Substitutions in an antibody Fv against a bacterial phosphocarrier protein

The target, a bacterial phosphocarrier protein: MLEQDIVVSNRLGLHARASAKLVQLVSRFKSGVWLLNKGREVNAQSIMGVMMLAAGMGTSLTVRADGPDEVDALAAVIDLFNRKFDEGA

The starting Fv: VH: QVQLVQSGAEVKKPGSSVKVSCKASGYTSKDYLFHWVRQAPGQGLEWIGVILMLNSDPAYNQKFKGRATITADKSTSTAYMELSSLRSEDTAVYYCARFTDTRERDGSENYVWGQGTLVTVSS VL: QIQLTQSPSSLSASVGDRVTITCSASSSISYVYWYQQKPGKAPKAWIYKASNLESGVPSRFSGSGSGTDYTLTISSLQPEDFATYYCQQGQYLPLTFGGGTKVEIK

Co-folded model of the target and the binder:
Amino acid sequence: MLEQDIVVSNRLGLHARASAKLVQLVSRFKSGVWLLNKGREVNAQSIMGVMMLAAGMGTSLTVRADGPDEVDALAAVIDLFNRKFDEGA
Amino acid sequence: QVQLVQSGAEVKKPGSSVKVSCKASGYTSKDYLFHWVRQAPGQGLEWIGVILMLNSDPAYNQKFKGRATITADKSTSTAYMELSSLRSEDTAVYYCARFTDTRERDGSENYVWGQGTLVTVSS
Amino acid sequence: QIQLTQSPSSLSASVGDRVTITCSASSSISYVYWYQQKPGKAPKAWIYKASNLESGVPSRFSGSGSGTDYTLTISSLQPEDFATYYCQQGQYLPLTFGGGTKVEIK
Repeated sequence: MLEQDIVVSNRLGLHARASAKLVQLVSRFKSGVWLLNKGREVNAQSIMGVMMLAAGMGTSLTVRADGPDEVDALAAVIDLFNRKFDEGA
Repeated sequence: QVQLVQSGAEVKKPGSSVKVSCKASGYTSKDYLFHWVRQAPGQGLEWIGVILMLNSDPAYNQKFKGRATITADKSTSTAYMELSSLRSEDTAVYYCARFTDTRERDGSENYVWGQGTLVTVSS
Repeated sequence: QIQLTQSPSSLSASVGDRVTITCSASSSISYVYWYQQKPGKAPKAWIYKASNLESGVPSRFSGSGSGTDYTLTISSLQPEDFATYYCQQGQYLPLTFGGGTKVEIK
């Protein structure tokens, strides 16, 4: 099990399209992935959960990955956030 | 306790548009998601789209190919769904719903449906 | 998109019968949700996250399953249980529902 803190850096945050990209990415791995914010934990494989976070630009989240490919899963999720969900801003 | 109250039934001609409203009462700050689902007579349930009320951010089922427009007014806690270029096969009951999936639950308020709005498209 | 196939599409049963409804997903998902709908009414949330009963749902109802195969079971059918039951997945857009299972009195 691995955890790493990240900051939402894309202008629109975890809006519908960004949330869908995250769910699609996470679903390629065998590991479970969760997002944690101020005591709330959501399954990153659930679009209804991820969107409910309403995490805007500047929000701090913890990403948790747990499973056989947890290193790769965590790295991929961090990369997606760092690329601002490919939104340019 | 959250309740979703929808606008009344409508009868429309083919080619026109309809706009259905859904007002949340008893609303809490924890849940800003509104989904739209329809049900044609004698048929199953079909998801149209969702809006994140906090930032007025919609997502759509591709089947509706830009015919559906989902908007929200945060000041009145009201979501809207507009369907354009209506056809007879768009005759259905249109529901708004709150579907949320968080670890921290508010009991049954996480999966709440409005009463439905019958839209009849006929010439 | 994820297709959910419910089986059977309808069934006739007597009060007291054990009823099992299935929901099969076209690919693996984390959970399904179940809704009960009576004629002329909006669906009601019934079972969330595959196996958890909503408040007020009688204990004769249960849900189980994982991956692609999910079930809703009524251990002893009562008159008020005659309705249509829908499964739903909430993991991938577009959100999808099963075709429904109509439970009728014999």

The site included the target's helical residues I47, M48, M51 and M52, a hydrophobic patch bordered by H15, A16, S27 and a strand carrying R40 and E41. Antibody residues are marked heavy or light, unmarked residues are the target's, and numbering is sequential along each chain. All structures and binding effects were computed rather than measured.

Round 1 tried heavy D31I/D57T. Heavy D31 had rested on M52, while heavy D57 lay against H15 and hydrogen-bonded to the A16 backbone. Computed binding went down sharply from the starting design. No reliable pose emerged, so the loss of that hydrogen bond was only a possible cause.

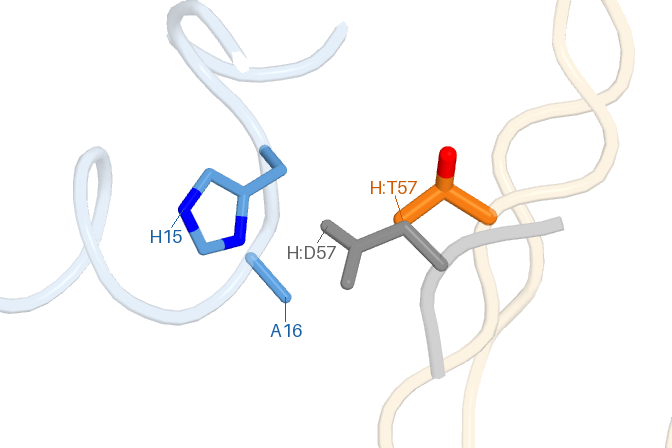
Heavy D57T near target H15 and A16, with the old side chain gray, the new one orange and target residues blue. Dashes in these pictures mark polar contacts in a single prediction; the text counts only contacts that most of the models share.

Round 2 combined heavy D57T/F99M, changing the same aspartate and a phenylalanine that touched M48. The result was far inferior to the start by the score. Its placement on the target was uncertain, leaving no contacts to interpret.

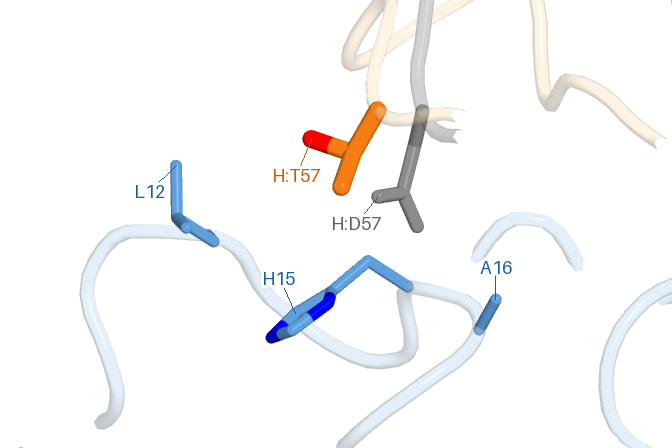
Heavy D57T with target L12, H15 and A16.

Round 3 introduced heavy P58D/light Y92F. The proline had grazed A16, and the tyrosine had hydrogen-bonded to S27. The modelled interaction got stronger, and this became the running best. Light F92 packed against V23, Q24 and S27, whereas heavy D58 still only grazed A16. Without its hydroxyl, the ring may have settled better on the helix, though neither substitution was tested alone.

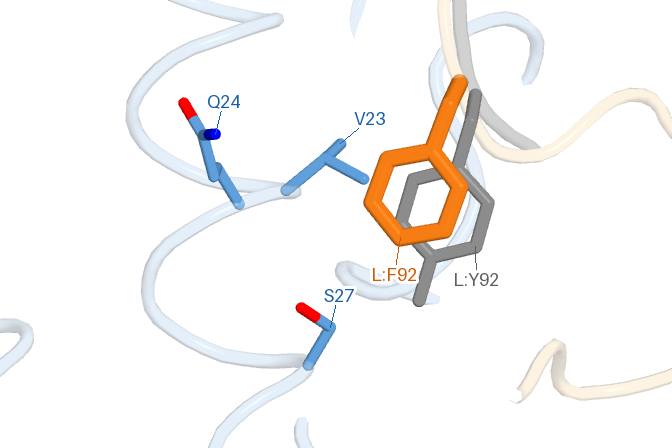
Light Y92F with target V23, Q24 and S27.

In round 4, heavy D57H/E104Y replaced the aspartate bonded to A16 and a glutamate lying against R40. Computed binding fell far below the running best. The complex could not be modelled with confidence, but histidine may have been unable to reproduce the aspartate's backbone hydrogen bond.

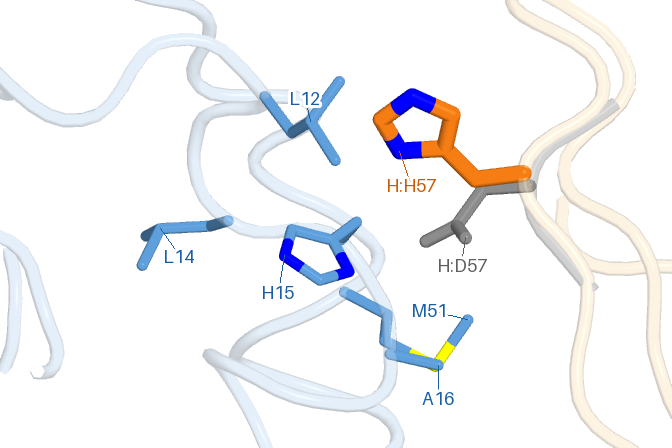
Heavy D57H with target L14, H15, A16 and M51.

Round 5 tested heavy D57F/T100F/D101H. The old residues had, respectively, held H15 and A16, brushed M52, and hydrogen-bonded to S46. The modelled interaction got much weaker, again without a dependable pose. Three larger rings could have crowded the interface, but their effects were inseparable.

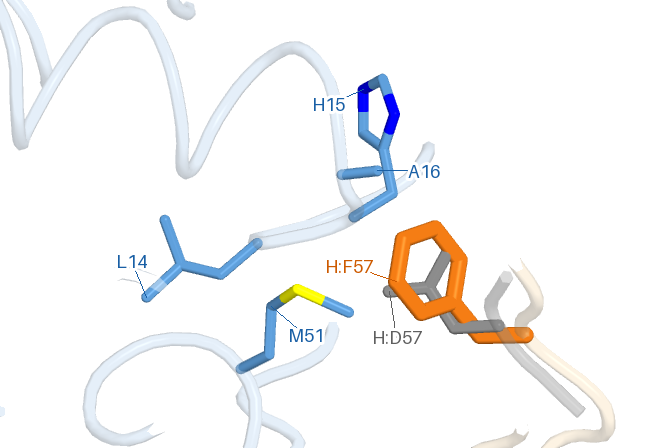
Heavy D57F with target L14, H15, A16 and M51.

Round 6 made the single substitution heavy R103F, removing an arginine salt-bridged to E41. Computed binding was essentially unchanged, and the arginine stayed. The phenylalanine lay on G49 and M52, while heavy R105 picked up W34 and E41. The new packing perhaps just offset the lost charge pair.

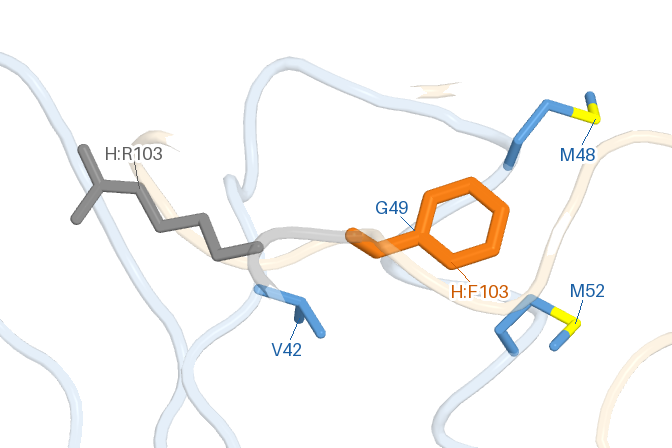
Heavy R103F with target V42, M48, G49 and M52, the old binder superimposed on the new pose.

Round 7 brought in heavy F99H/heavy D101I/light Y31A. The phenylalanine had touched M48, and the aspartate and tyrosine had hydrogen-bonded to S46 and N43, respectively. Computed binding went up greatly, and all three were carried forward. Heavy H99 kept the M48 contact, heavy I101 covered M48 and M52, and light A31 had no lasting contact. Heavy V50 also reached M48, and heavy L52 reached M52. Replacing a charge with a hydrophobic side chain beside two methionines plausibly helped, although the gain belonged to the whole set.

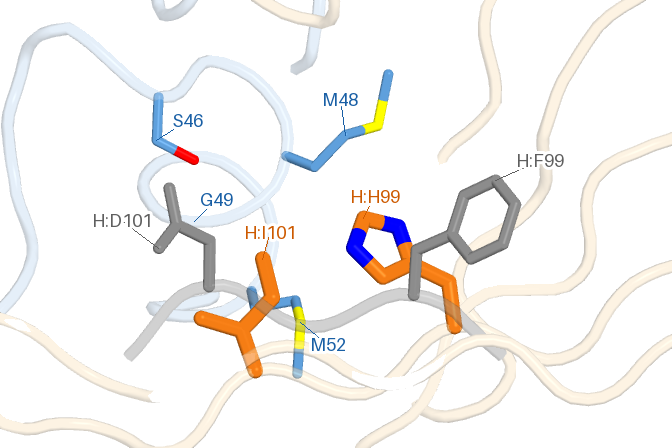
Heavy F99H/D101I with target S46, M48, G49 and M52.

Round 8 tried heavy I101L/R103G. The isoleucine had covered M48 and M52, while the arginine now lay against the like-charged R40 and bonded to the backbones of E41 and M52. This design was inferior by the score and was dropped. Heavy L101 retained only M52, and heavy G103 made no stable contact. Those losses probably outweighed the contacts gained by heavy H99 and light Q91.

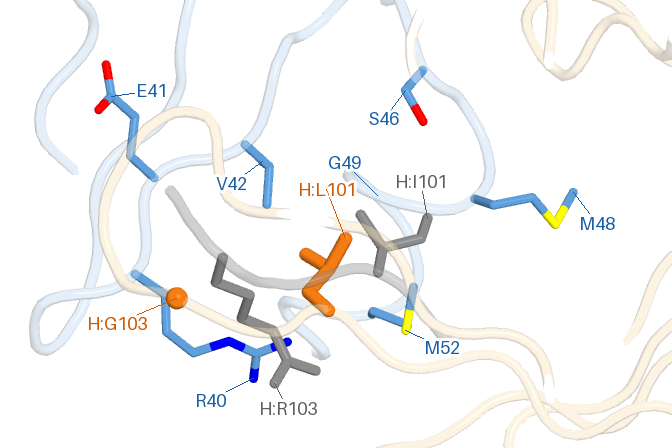
Heavy I101L/R103G with target R40, E41, M48 and M52.

In round 9, heavy D31V/D57R/I101H changed an aspartate now salt-bridged to R40, the aspartate at A16, and the isoleucine on the methionines. The modelled interaction became far weaker, with no trustworthy pose. Every variant lacking heavy D57 had behaved this way, suggesting that its short carboxylate anchored the complex, though it was never changed alone.

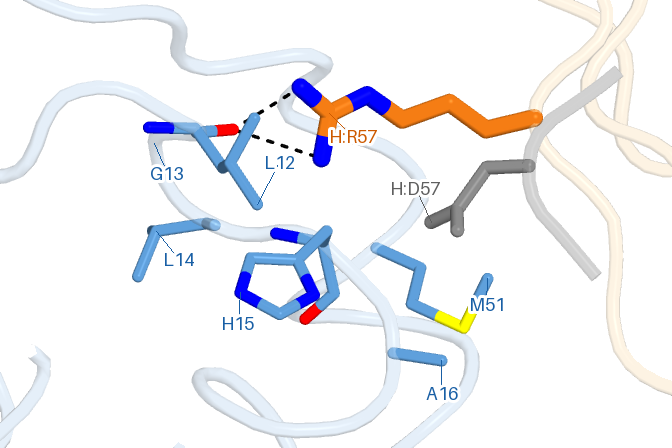
Heavy D57R with target L14, H15, A16 and M51.

Round 10 paired heavy L52A/light F92Y. The leucine had touched M52, and the phenylalanine V23, Q24 and S27. Computed binding dropped steeply. Heavy A52 lost steady contact, and light Y92 regained the S27 hydrogen bond but left Q24. Heavy R103 and heavy R105 also lost their packing on R40 and W34, respectively. The restored bond apparently could not make up for the reduced packing.

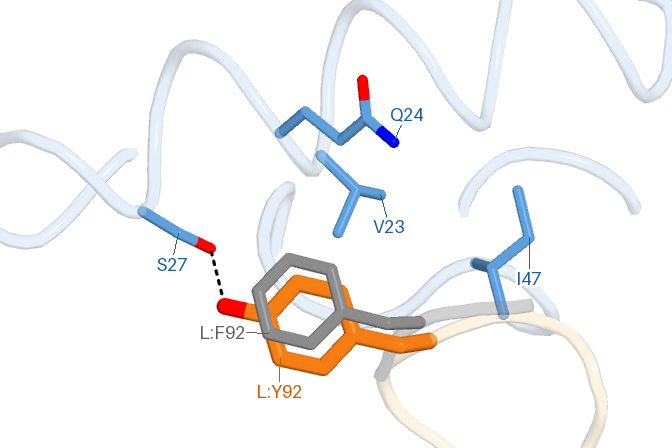
Light F92Y with target V23, Q24, S27 and I47.

Round 11 applied heavy R103F to the running best from round 7, where the arginine sat against R40 and bonded to the E41 and M52 backbones. The design was superior by the score and became the running best. Heavy F103 packed on R40, V42 and M52 and kept the backbone bond to E41. Heavy H99 gained M52, while heavy I101 lost M48. Context probably explained the difference from round 6: there the substitution had cost a salt bridge, whereas here it relieved a repulsion.

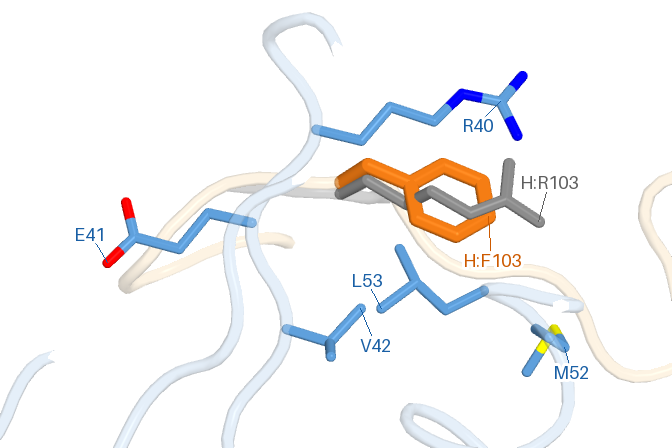
Heavy R103F with target R40, E41, V42, M52 and L53.

Round 12 tested heavy I101E, at a position that rested on M52. The modelled interaction weakened greatly. The glutamate found no steady partner, and heavy E104 lost its backbone bond to E41. A carboxylate was likely a poor match for this nonpolar surface, consistent with the gain when aspartate was replaced in round 7.

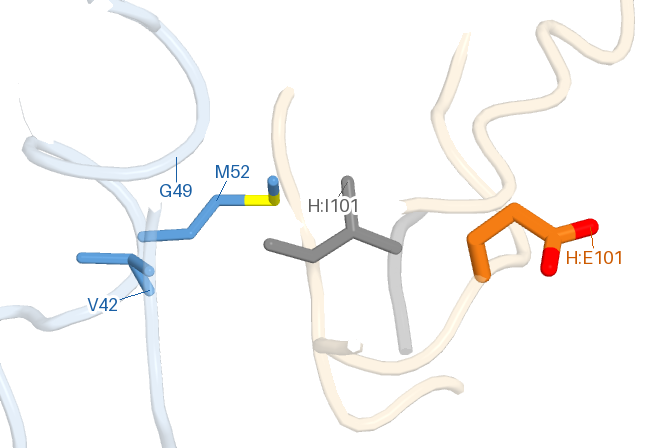
Heavy I101E with target V42, G49 and M52.

Round 13 combined heavy L33F/light S30D/light F92E. The leucine had touched M48 and M52, the serine had skimmed Q45, and the phenylalanine had lain along V23, Q24 and S27. By the score, the variant was far inferior. Heavy F33 added M51 and light D30 hydrogen-bonded to N43, but light E92 merely brushed I47. Losing the ring from that helix may have outweighed both additions.

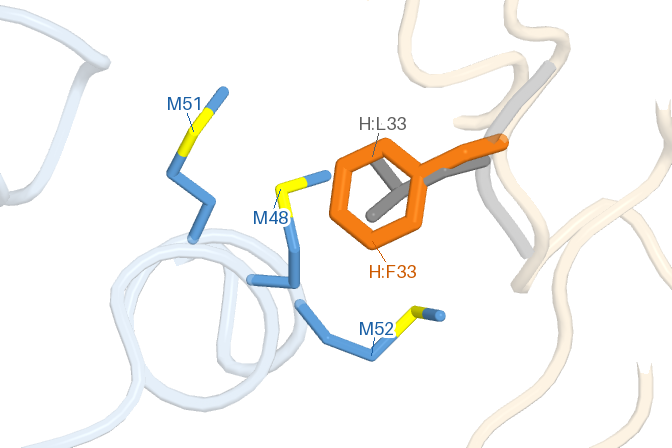
Heavy L33F with target M48, M51 and M52.

Round 14 made heavy Y32F, where the tyrosine had only marginal contact with M52. Computed binding held about level, and the substitution was not kept. The phenylalanine was equally peripheral, so the hydroxyl seemed to matter little.

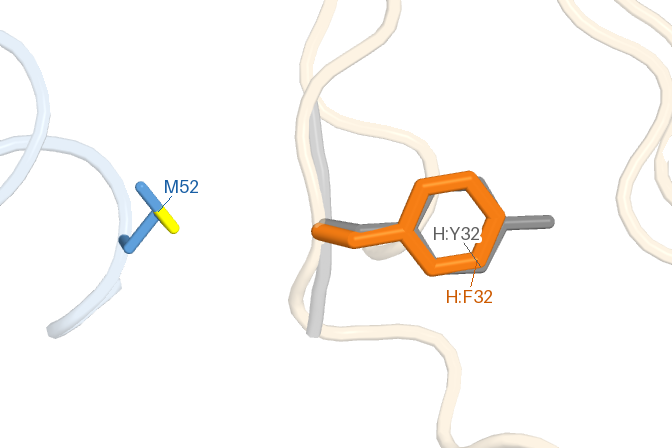
Heavy Y32F with target M52.

Round 15 tried heavy D58P/I101L/F103V. The aspartate had grazed A16, the isoleucine had touched M52, and the phenylalanine had spanned R40, V42 and M52. The modelled interaction got much weaker. Heavy P58 stayed marginal and heavy L101 reached M48 and M52, but heavy V103 kept only R40 and the E41 backbone bond. The salt bridge from heavy D31 and the backbone bond from heavy E104 also disappeared. Valine was probably too small to stand in for the ring, though the other substitutions may have contributed.

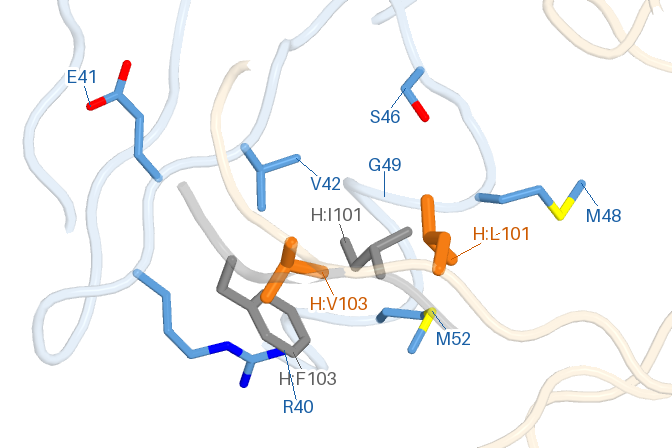
Heavy I101L/F103V with target R40, E41, V42, M48 and M52.

The overall best was the round 11 design, far superior to the start by the score. It carried heavy P58D/F99H/D101I/R103F and light Y31A/Y92F, and its interface was predicted with confidence.

Its sequence: VH: QVQLVQSGAEVKKPGSSVKVSCKASGYTSKDYLFHWVRQAPGQGLEWIGVILMLNSDDAYNQKFKGRATITADKSTSTAYMELSSLRSEDTAVYYCARHTITFERDGSENYVWGQGTLVTVSS VL: QIQLTQSPSSLSASVGDRVTITCSASSSISAVYWYQQKPGKAPKAWIYKASNLESGVPSRFSGSGSGTDYTLTISSLQPEDFATYYCQQGQFLPLTFGGGTKVEIK

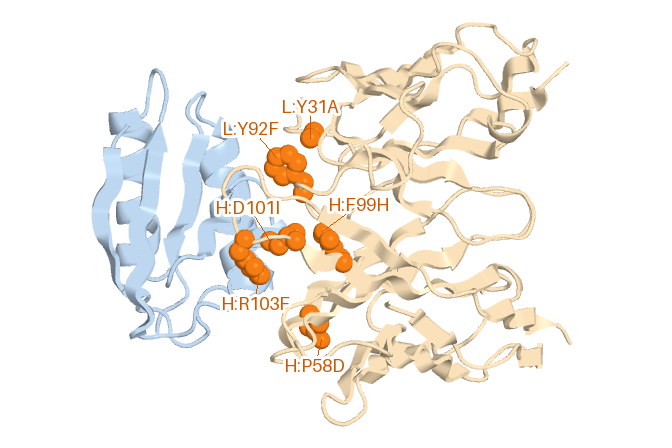
The final complex, with the target pale blue, the binder pale orange and side chains that differ from the start as orange spheres.

Against this target, the predictions favored a largely nonpolar cover over M48 and M52, supplied by heavy L33, H35, V50, L52, H99 and I101 together with light L95, while light L93 covered the target's I47. They favored phenylalanine at light 92, against V23, Q24 and S27, and, once the round 7 substitutions were present, at heavy 103, against R40, V42 and M52. Polar contacts completed the interface: heavy D57 with the A16 backbone, heavy D31 with R40, and heavy R105 and the backbone of heavy 103 and 104 with E41. The clearest thing to avoid was a negative charge at heavy 101. On the less direct evidence of combined substitutions, the predictions also disfavored replacing heavy D57, putting small side chains at heavy 52 or 103, and placing an acid at light 92.